Student: The target is a PIN domain-containing protein from Bacteroidota: MRYLLDTNILVFLLLNQEELSPRVRAIVKDYSNLLYTSSVCIVELLQLYRIRKVEQVYKTTDALLSALTKELYVEVLPFGKRQINTLMKLSIAPGHNDPFDHAVISHAIADRLTLISSDRKFEQYQSQRLSFVFNKR

The starting minibinder is: NEQEELDAKIEQEIKDATDDIIANASSSETADELVAKLLKIVEKILKKHKAKPSKKVLAASRRGQTEIFKN

Here is the predicted structure of the unmutated complex.
Amino acid sequence: MRYLLDTNILVFLLLNQEELSPRVRAIVKDYSNLLYTSSVCIVELLQLYRIRKVEQVYKTTDALLSALTKELYVEVLPFGKRQINTLMKLSIAPGHNDPFDHAVISHAIADRLTLISSDRKFEQYQSQRLSFVFNKR
Amino acid sequence: NEQEELDAKIEQEIKDATDDIIANASSSETADELVAKLLKIVEKILKKHKAKPSKKVLAASRRGQTEIFKN
Repeated sequence: MRYLLDTNILVFLLLNQEELSPRVRAIVKDYSNLLYTSSVCIVELLQLYRIRKVEQVYKTTDALLSALTKELYVEVLPFGKRQINTLMKLSIAPGHNDPFDHAVISHAIADRLTLISSDRKFEQYQSQRLSFVFNKR
Repeated sequence: NEQEELDAKIEQEIKDATDDIIANASSSETADELVAKLLKIVEKILKKHKAKPSKKVLAASRRGQTEIFKN
């Protein structure tokens, strides 16, 4: 299976693996699964680093990204024209106003990846072909 | 140490299997079919060594699958 990890799941993998549910931990530990994240999630992760949410463990952004890509083998997928086309067609749920969330949802739909997140709002998009695994903390 | 040597041996066996699968792939085989071959070989390698999947084994399996999809 191929999974797309949102920003909070990346933080849990890097810093707080106990925040991953038994289901999500099983997914991450299974060598048959491929793990991805969106380049938009990397943008958000770097912002969290700059406001000192993750800097306590990693001394540089290079060390942070290297841990994610080389030690955990999470591949960063570009958010490009194909994903933008999906975002243009996405019906936005009432009260869901976060453009980063919309981009991540569109990326998972466009690339046919199963999104993993702790955000229940993503459940509202399963009717639009989002495959979603909820991480219950 | 012995655990690091075992992990390195398993990583090399997975890399060799990946390279062999790519080198011998026919034009009629899909990437999904080739990945299934690799995953069966990884399972056999782990059973042969009575090993659990370490972080290094996870990385090696994921790298092999990614290389197959790129080809």

Tutor: Every structure and effect here comes from computational prediction, not measurement.

Student: How does binding shift with binder mutations Leu39 to Gly and Ala59 to Leu? Leu39, in helix 2, rests against target Tyr31 and Ser32; Ala59, in helix 3, grazes target Tyr73.

Tutor: Predicted binding shifts sharply downward, and the binder has no reliable placement. Glycine may strip away packing and loosen the helix, but either mutation could contribute.

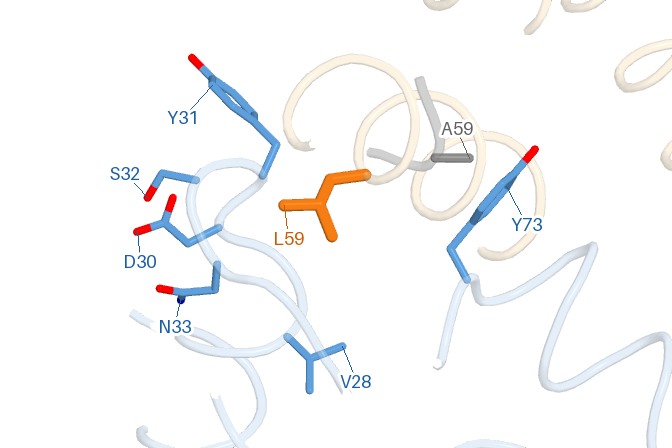
Ala59 to Leu near target Tyr31 and Tyr73, with the old side chain gray, the new one orange and target residues blue. The close-ups each come from a single predicted structure, whose polar contacts are dashed; only those that persist from model to model count as bonds in the text.

Student: How does Leu58 to Ile change binding? This helix 3 leucine lies against target Lys29 and Tyr31.

Tutor: It boosts predicted binding, so this variant becomes the parent sequence. Isoleucine touches the same residues; its branching may fit better, though the contacts alone don't explain the gain.

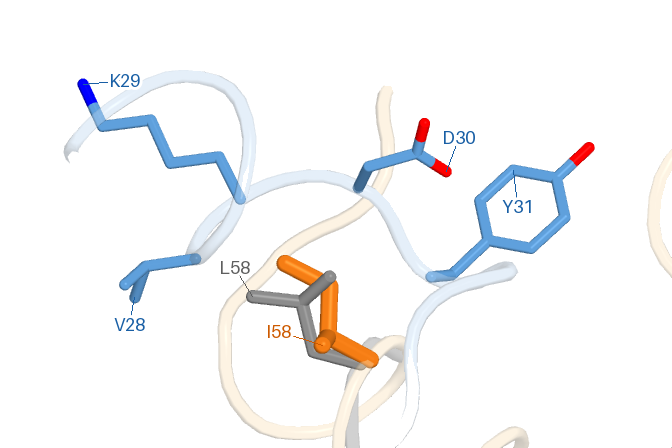
Leu58 to Ile beside target Lys29 and Tyr31.

Student: Leu46, in helix 2, also meets target Tyr31. Should Leu46 to Asn be avoided?

Tutor: Yes, modelled binding drops steeply. Asparagine hardly reaches Tyr31, suggesting that the ring needs a hydrophobic neighbor here.

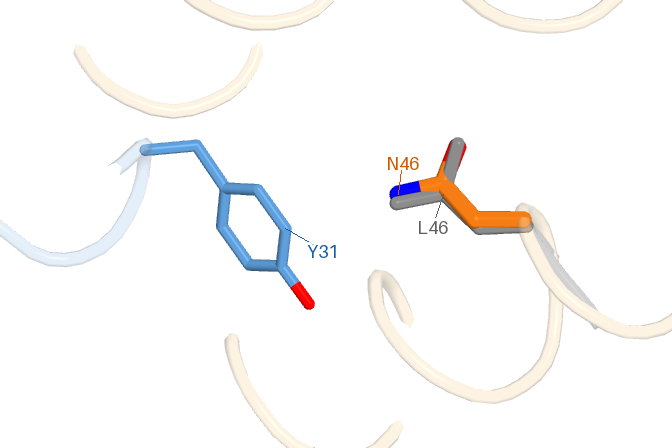
Leu46 to Asn beside target Tyr31.

Student: What's the effect of Gln65 to Leu with Phe69 to Tyr? Both helix 3 residues contact target Leu34, and Gln65 hydrogen-bonds to target Tyr31's backbone.

Tutor: Negative, in the prediction. Leu65 meets target Ser32 and Leu34, while Tyr69 meets target Arg2 and Leu34. The lost hydrogen bond is a plausible cause, though this pair can't establish it.

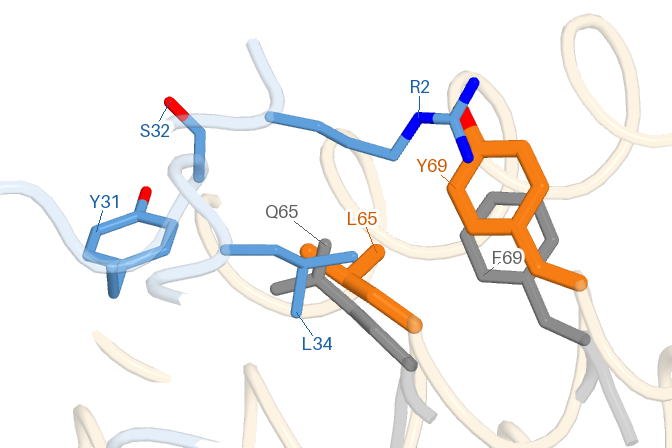
Gln65 to Leu and Phe69 to Tyr with target Arg2, Tyr31, Ser32 and Leu34.

Student: What does Ser61 to Val, with Phe69 to Tyr, do to affinity? Ser61, in helix 3, touches target Tyr31 and hydrogen-bonds to its backbone.

Tutor: Nothing meaningful; predicted affinity holds steady, and the parent sequence stays. Tyr69 contacts target Leu34, and Val61 still touches Tyr31 without the hydrogen bond, so that bond appears dispensable.

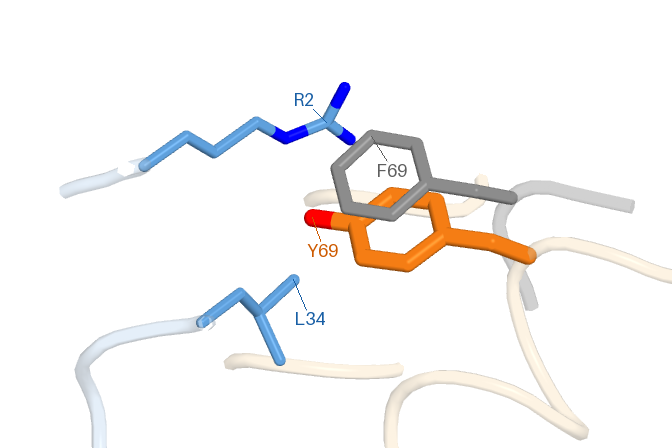
Phe69 to Tyr near target Arg2 and Leu34.

Student: How does binding shift with Gln3 to Glu and Arg62 to Lys? Gln3, in helix 1, has no stable target contact. Arg62, in helix 3, hydrogen-bonds to the target backbone at Val28, Asp30 and Asn33, and lies against target Leu34, Leu35 and Tyr73.

Tutor: It shifts far downward in the prediction, leaving no dependable pose. Lysine keeps the charge but probably cannot reproduce arginine's spread of hydrogen bonds. Glu3's share isn't isolated.

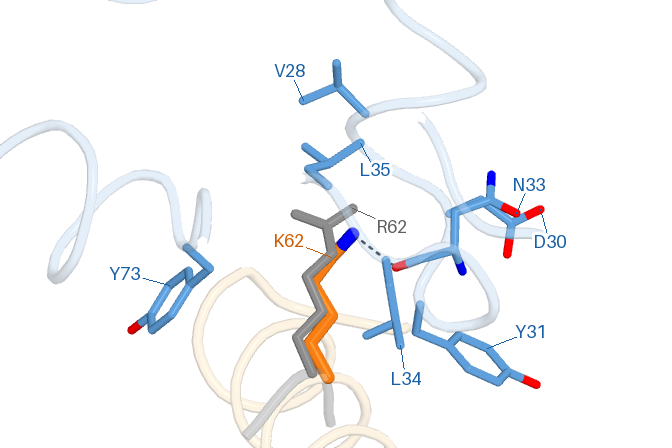
Arg62 to Lys among target Val28, Asp30, Asn33 and Tyr73.

Student: How does Gln65 to Tyr change binding, given glutamine's bond to target Tyr31 and contact with target Leu34?

Tutor: It severely erodes predicted binding, and the binder's placement becomes uncertain. The ring is probably too bulky and unable to reproduce that backbone bond.

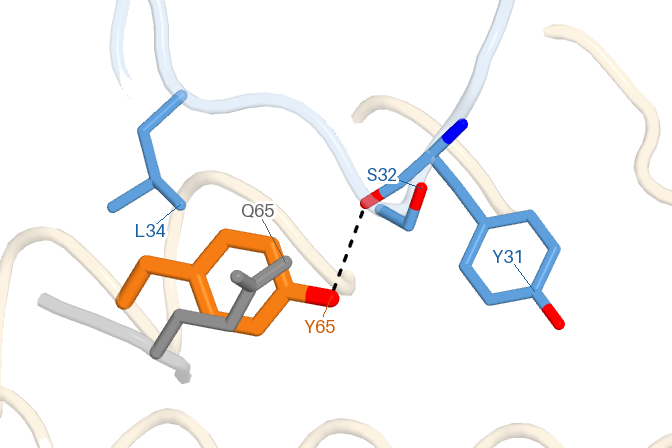
Gln65 to Tyr near target Tyr31, Ser32 and Leu34.

Student: Should Phe69 to Tyr alone, at the contact with target Leu34, be avoided?

Tutor: Not necessarily; it's predicted to be neutral, and isn't kept. Tyrosine preserves the contact. That points to Leu65 as the liability in their earlier pairing, and suggests Val61 is tolerated.

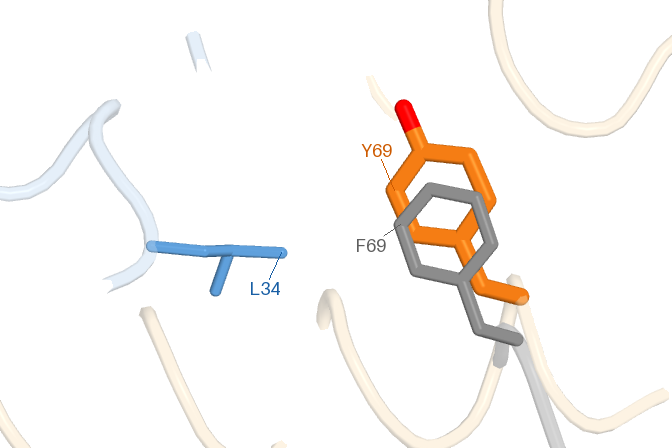
Phe69 to Tyr beside target Leu34.

Student: What's the effect of Ser61 to Phe with Thr66 to Asn? Ser61 bonds to target Tyr31, while Thr66, also in helix 3, skims target Leu34, Tyr73 and Glu75.

Tutor: Strongly negative, as modelled, with no convincing complex. Phenylalanine may overcrowd a space that accepts serine or valine, although Asn66 could also matter.

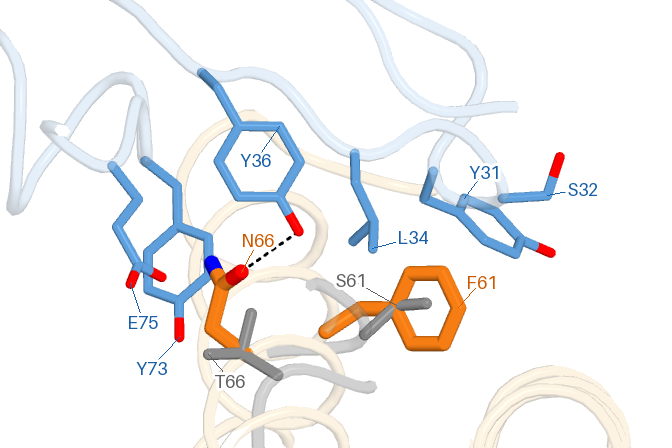
Ser61 to Phe and Thr66 to Asn near target Tyr31, Leu34, Tyr73 and Glu75.

Student: What do Ala59 to Leu and Lys70 to Thr do to affinity? These helix 3 residues brush target Tyr73 and Glu75, respectively.

Tutor: They lower predicted affinity. Leu59 settles against target Glu71 and Tyr73, while Thr70 has no lasting contact. Added bulk or a lost charge attraction could be responsible; extra contact doesn't guarantee improvement.

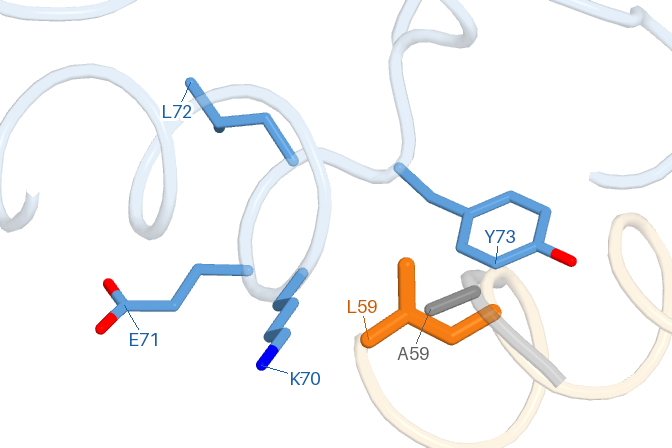
Ala59 to Leu near target Glu71 and Tyr73.

Student: How does binding shift with Glu43 to Val and Arg63 to Trp? Glu43, in helix 2, grazes target Tyr31; Arg63, in helix 3, leans on target Tyr73.

Tutor: Computed binding shifts steeply downward. Val43 still grazes Tyr31, but Trp63 scarcely meets Tyr73. A rigid ring may fit worse than a flexible, positive chain, though the two mutations aren't separated.

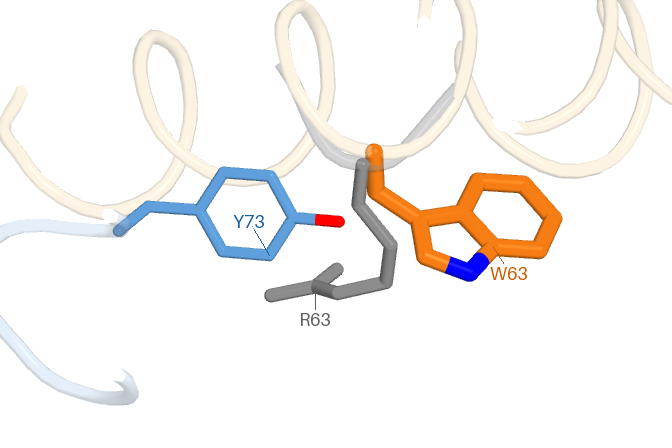
Arg63 to Trp beside target Tyr73.

Student: How do Lys55 to Asn and Arg62 to Leu change binding? Lys55, in helix 3, has no regular target partner, whereas Arg62 makes that network of backbone bonds.

Tutor: They greatly erode expected binding, and no trustworthy pose emerges. Leucine's side chain cannot hydrogen-bond. Both variants replacing Arg62 suggest it is an anchor, although each carries a second mutation.

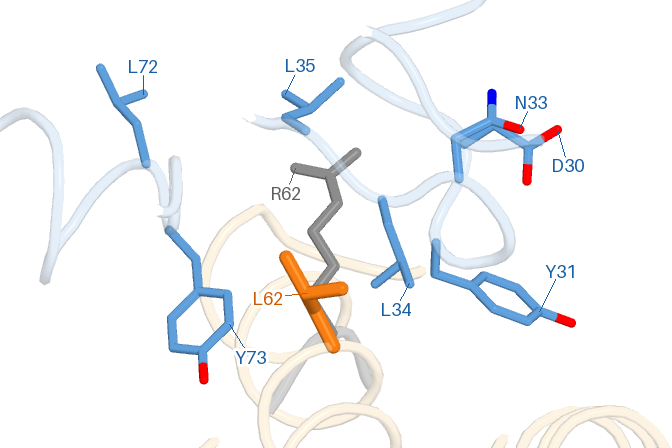
Arg62 to Leu, overlaid on the earlier design's pose, near target Asp30, Asn33, Leu34 and Tyr73.

Student: Should Gln65 to Arg be avoided? That's the glutamine bonded to target Tyr31's backbone again.

Tutor: Yes, predicted binding plunges, with no reliable arrangement. Arginine can donate hydrogen bonds, so glutamine's length and neutrality probably matter too.

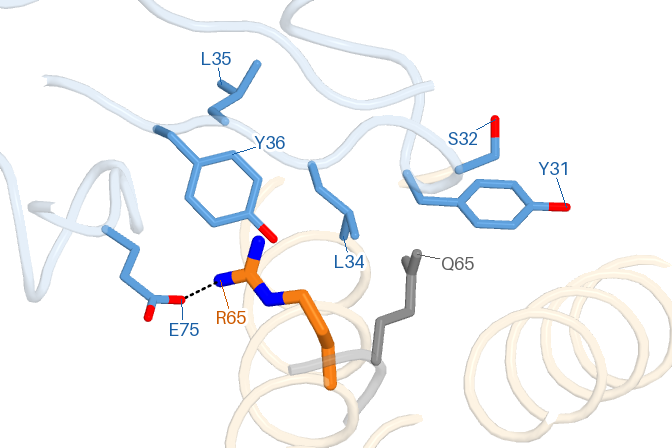
Gln65 to Arg near target Tyr31, Ser32 and Leu34.

Student: What's the effect of Ser28 to Gly, in a binder loop without persistent target contact?

Tutor: Neutral, by prediction, and it isn't carried forward. Glycine makes no steady contact either, which probably explains the indifference.

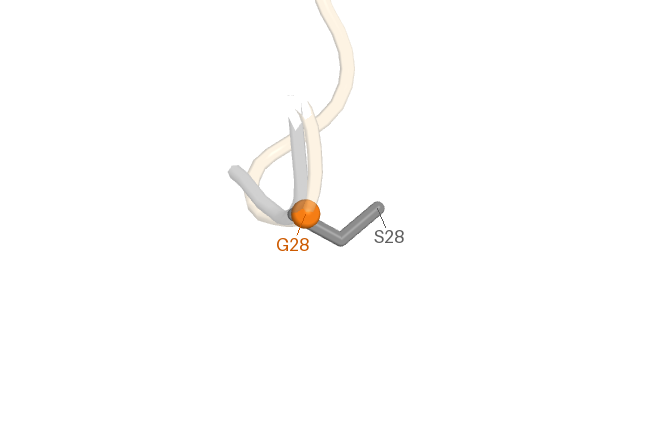
Ser28 to Gly, with no target residue close enough to draw.

Student: What do Lys52 to Glu and Arg63 to Lys do to affinity? Lys52 is a loop residue without a stable target partner; Arg63 rests on target Tyr73.

Tutor: They raise predicted affinity, and both join Ile58 in the parent sequence. Lys63 keeps the Tyr73 contact, and Glu52 remains unengaged. The contacts don't reveal which mutation helps, or why.

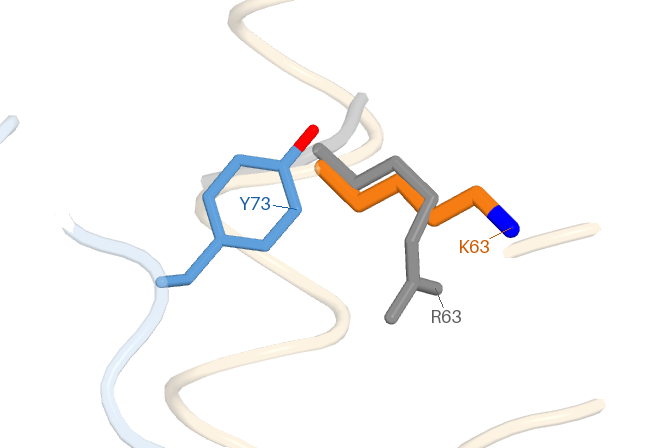
Arg63 to Lys beside target Tyr73.

Student: How does binding shift, if at all, with Glu43 to Lys, where glutamate only brushes target Tyr31?

Tutor: Predicted binding doesn't appreciably shift, so the parent sequence stays. Lysine touches Tyr31 just as lightly. Tolerance of a charge reversal hints that Trp63 explains the earlier paired loss, though valine might behave differently here.

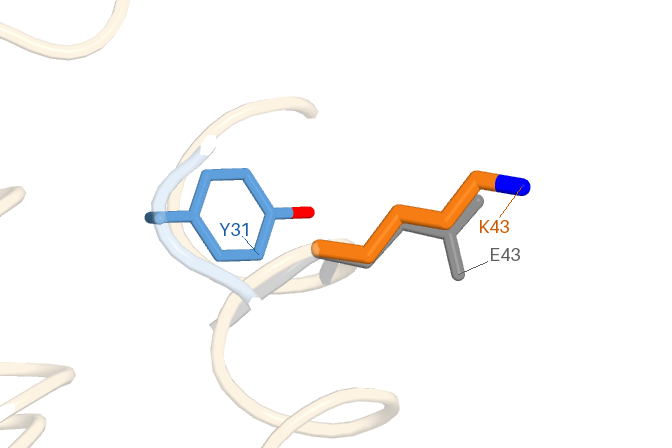
Glu43 to Lys near target Tyr31.

Student: How does Phe69 to Leu change binding? The phenylalanine sits against target Leu34.

Tutor: It boosts modelled binding and enters the parent sequence. Leu69 lies against target Arg2 instead. A smaller aliphatic side chain may suit this spot better than either aromatic ring.

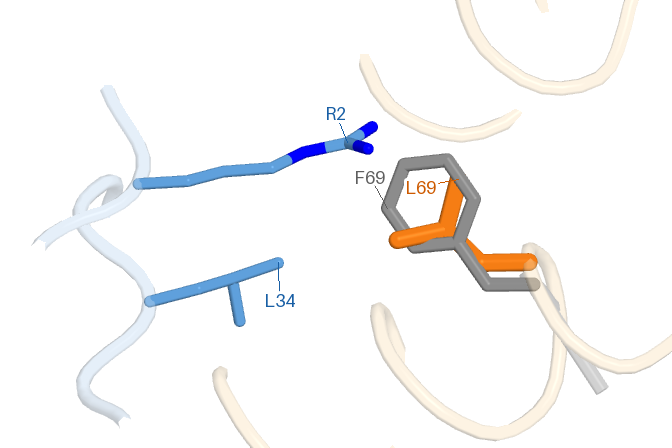
Phe69 to Leu with target Arg2 and Leu34.

Student: Which design ranks best overall?

Tutor: The one combining Lys52 to Glu, Leu58 to Ile, Arg63 to Lys and Phe69 to Leu: NEQEELDAKIEQEIKDATDDIIANASSSETADELVAKLLKIVEKILKKHKAEPSKKVIAASRKGQTEILKN

It ranks far above the start, with a confidently predicted interface. Binder Asp32 forms a salt bridge with target Arg2, and binder Arg62 adds a backbone bond to target Leu72. Neither contact can be credited to a particular mutation.

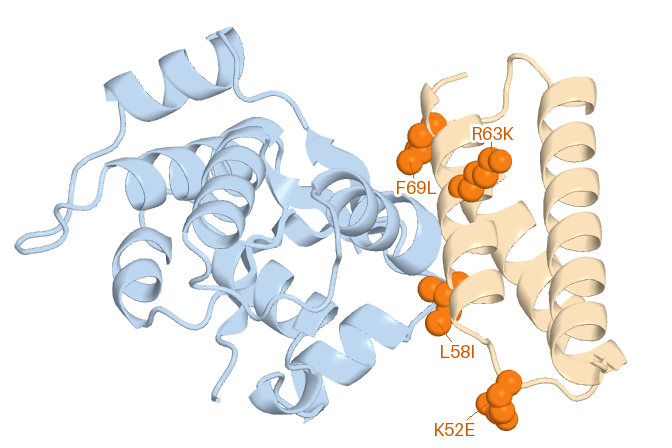
The final complex, with the target pale blue, the binder pale orange and side chains that differ from the start as orange spheres.

Student: What does this target want from a binder?

Tutor: The predictions favor hydrophobic packing around target Tyr31, supplied by binder Leu39, Val42, Leu46, Pro53 and Ile58, together with hydrogen bonds from binder Arg62 and Gln65 to the target's backbone. Elsewhere on the binder, they favor a small residue at 61, leucine at 69 against target Arg2, and a flexible, positive chain at 63 against target Tyr73, with Lys63 alongside Glu52 faring best. Binder positions 28 and 43 look more forgiving.

They argue against replacing Gln65 or putting a small polar residue at 46. On the less direct evidence of paired mutations, they also discourage replacing Arg62, using glycine at 39, and placing bulky rings at 61 or 63.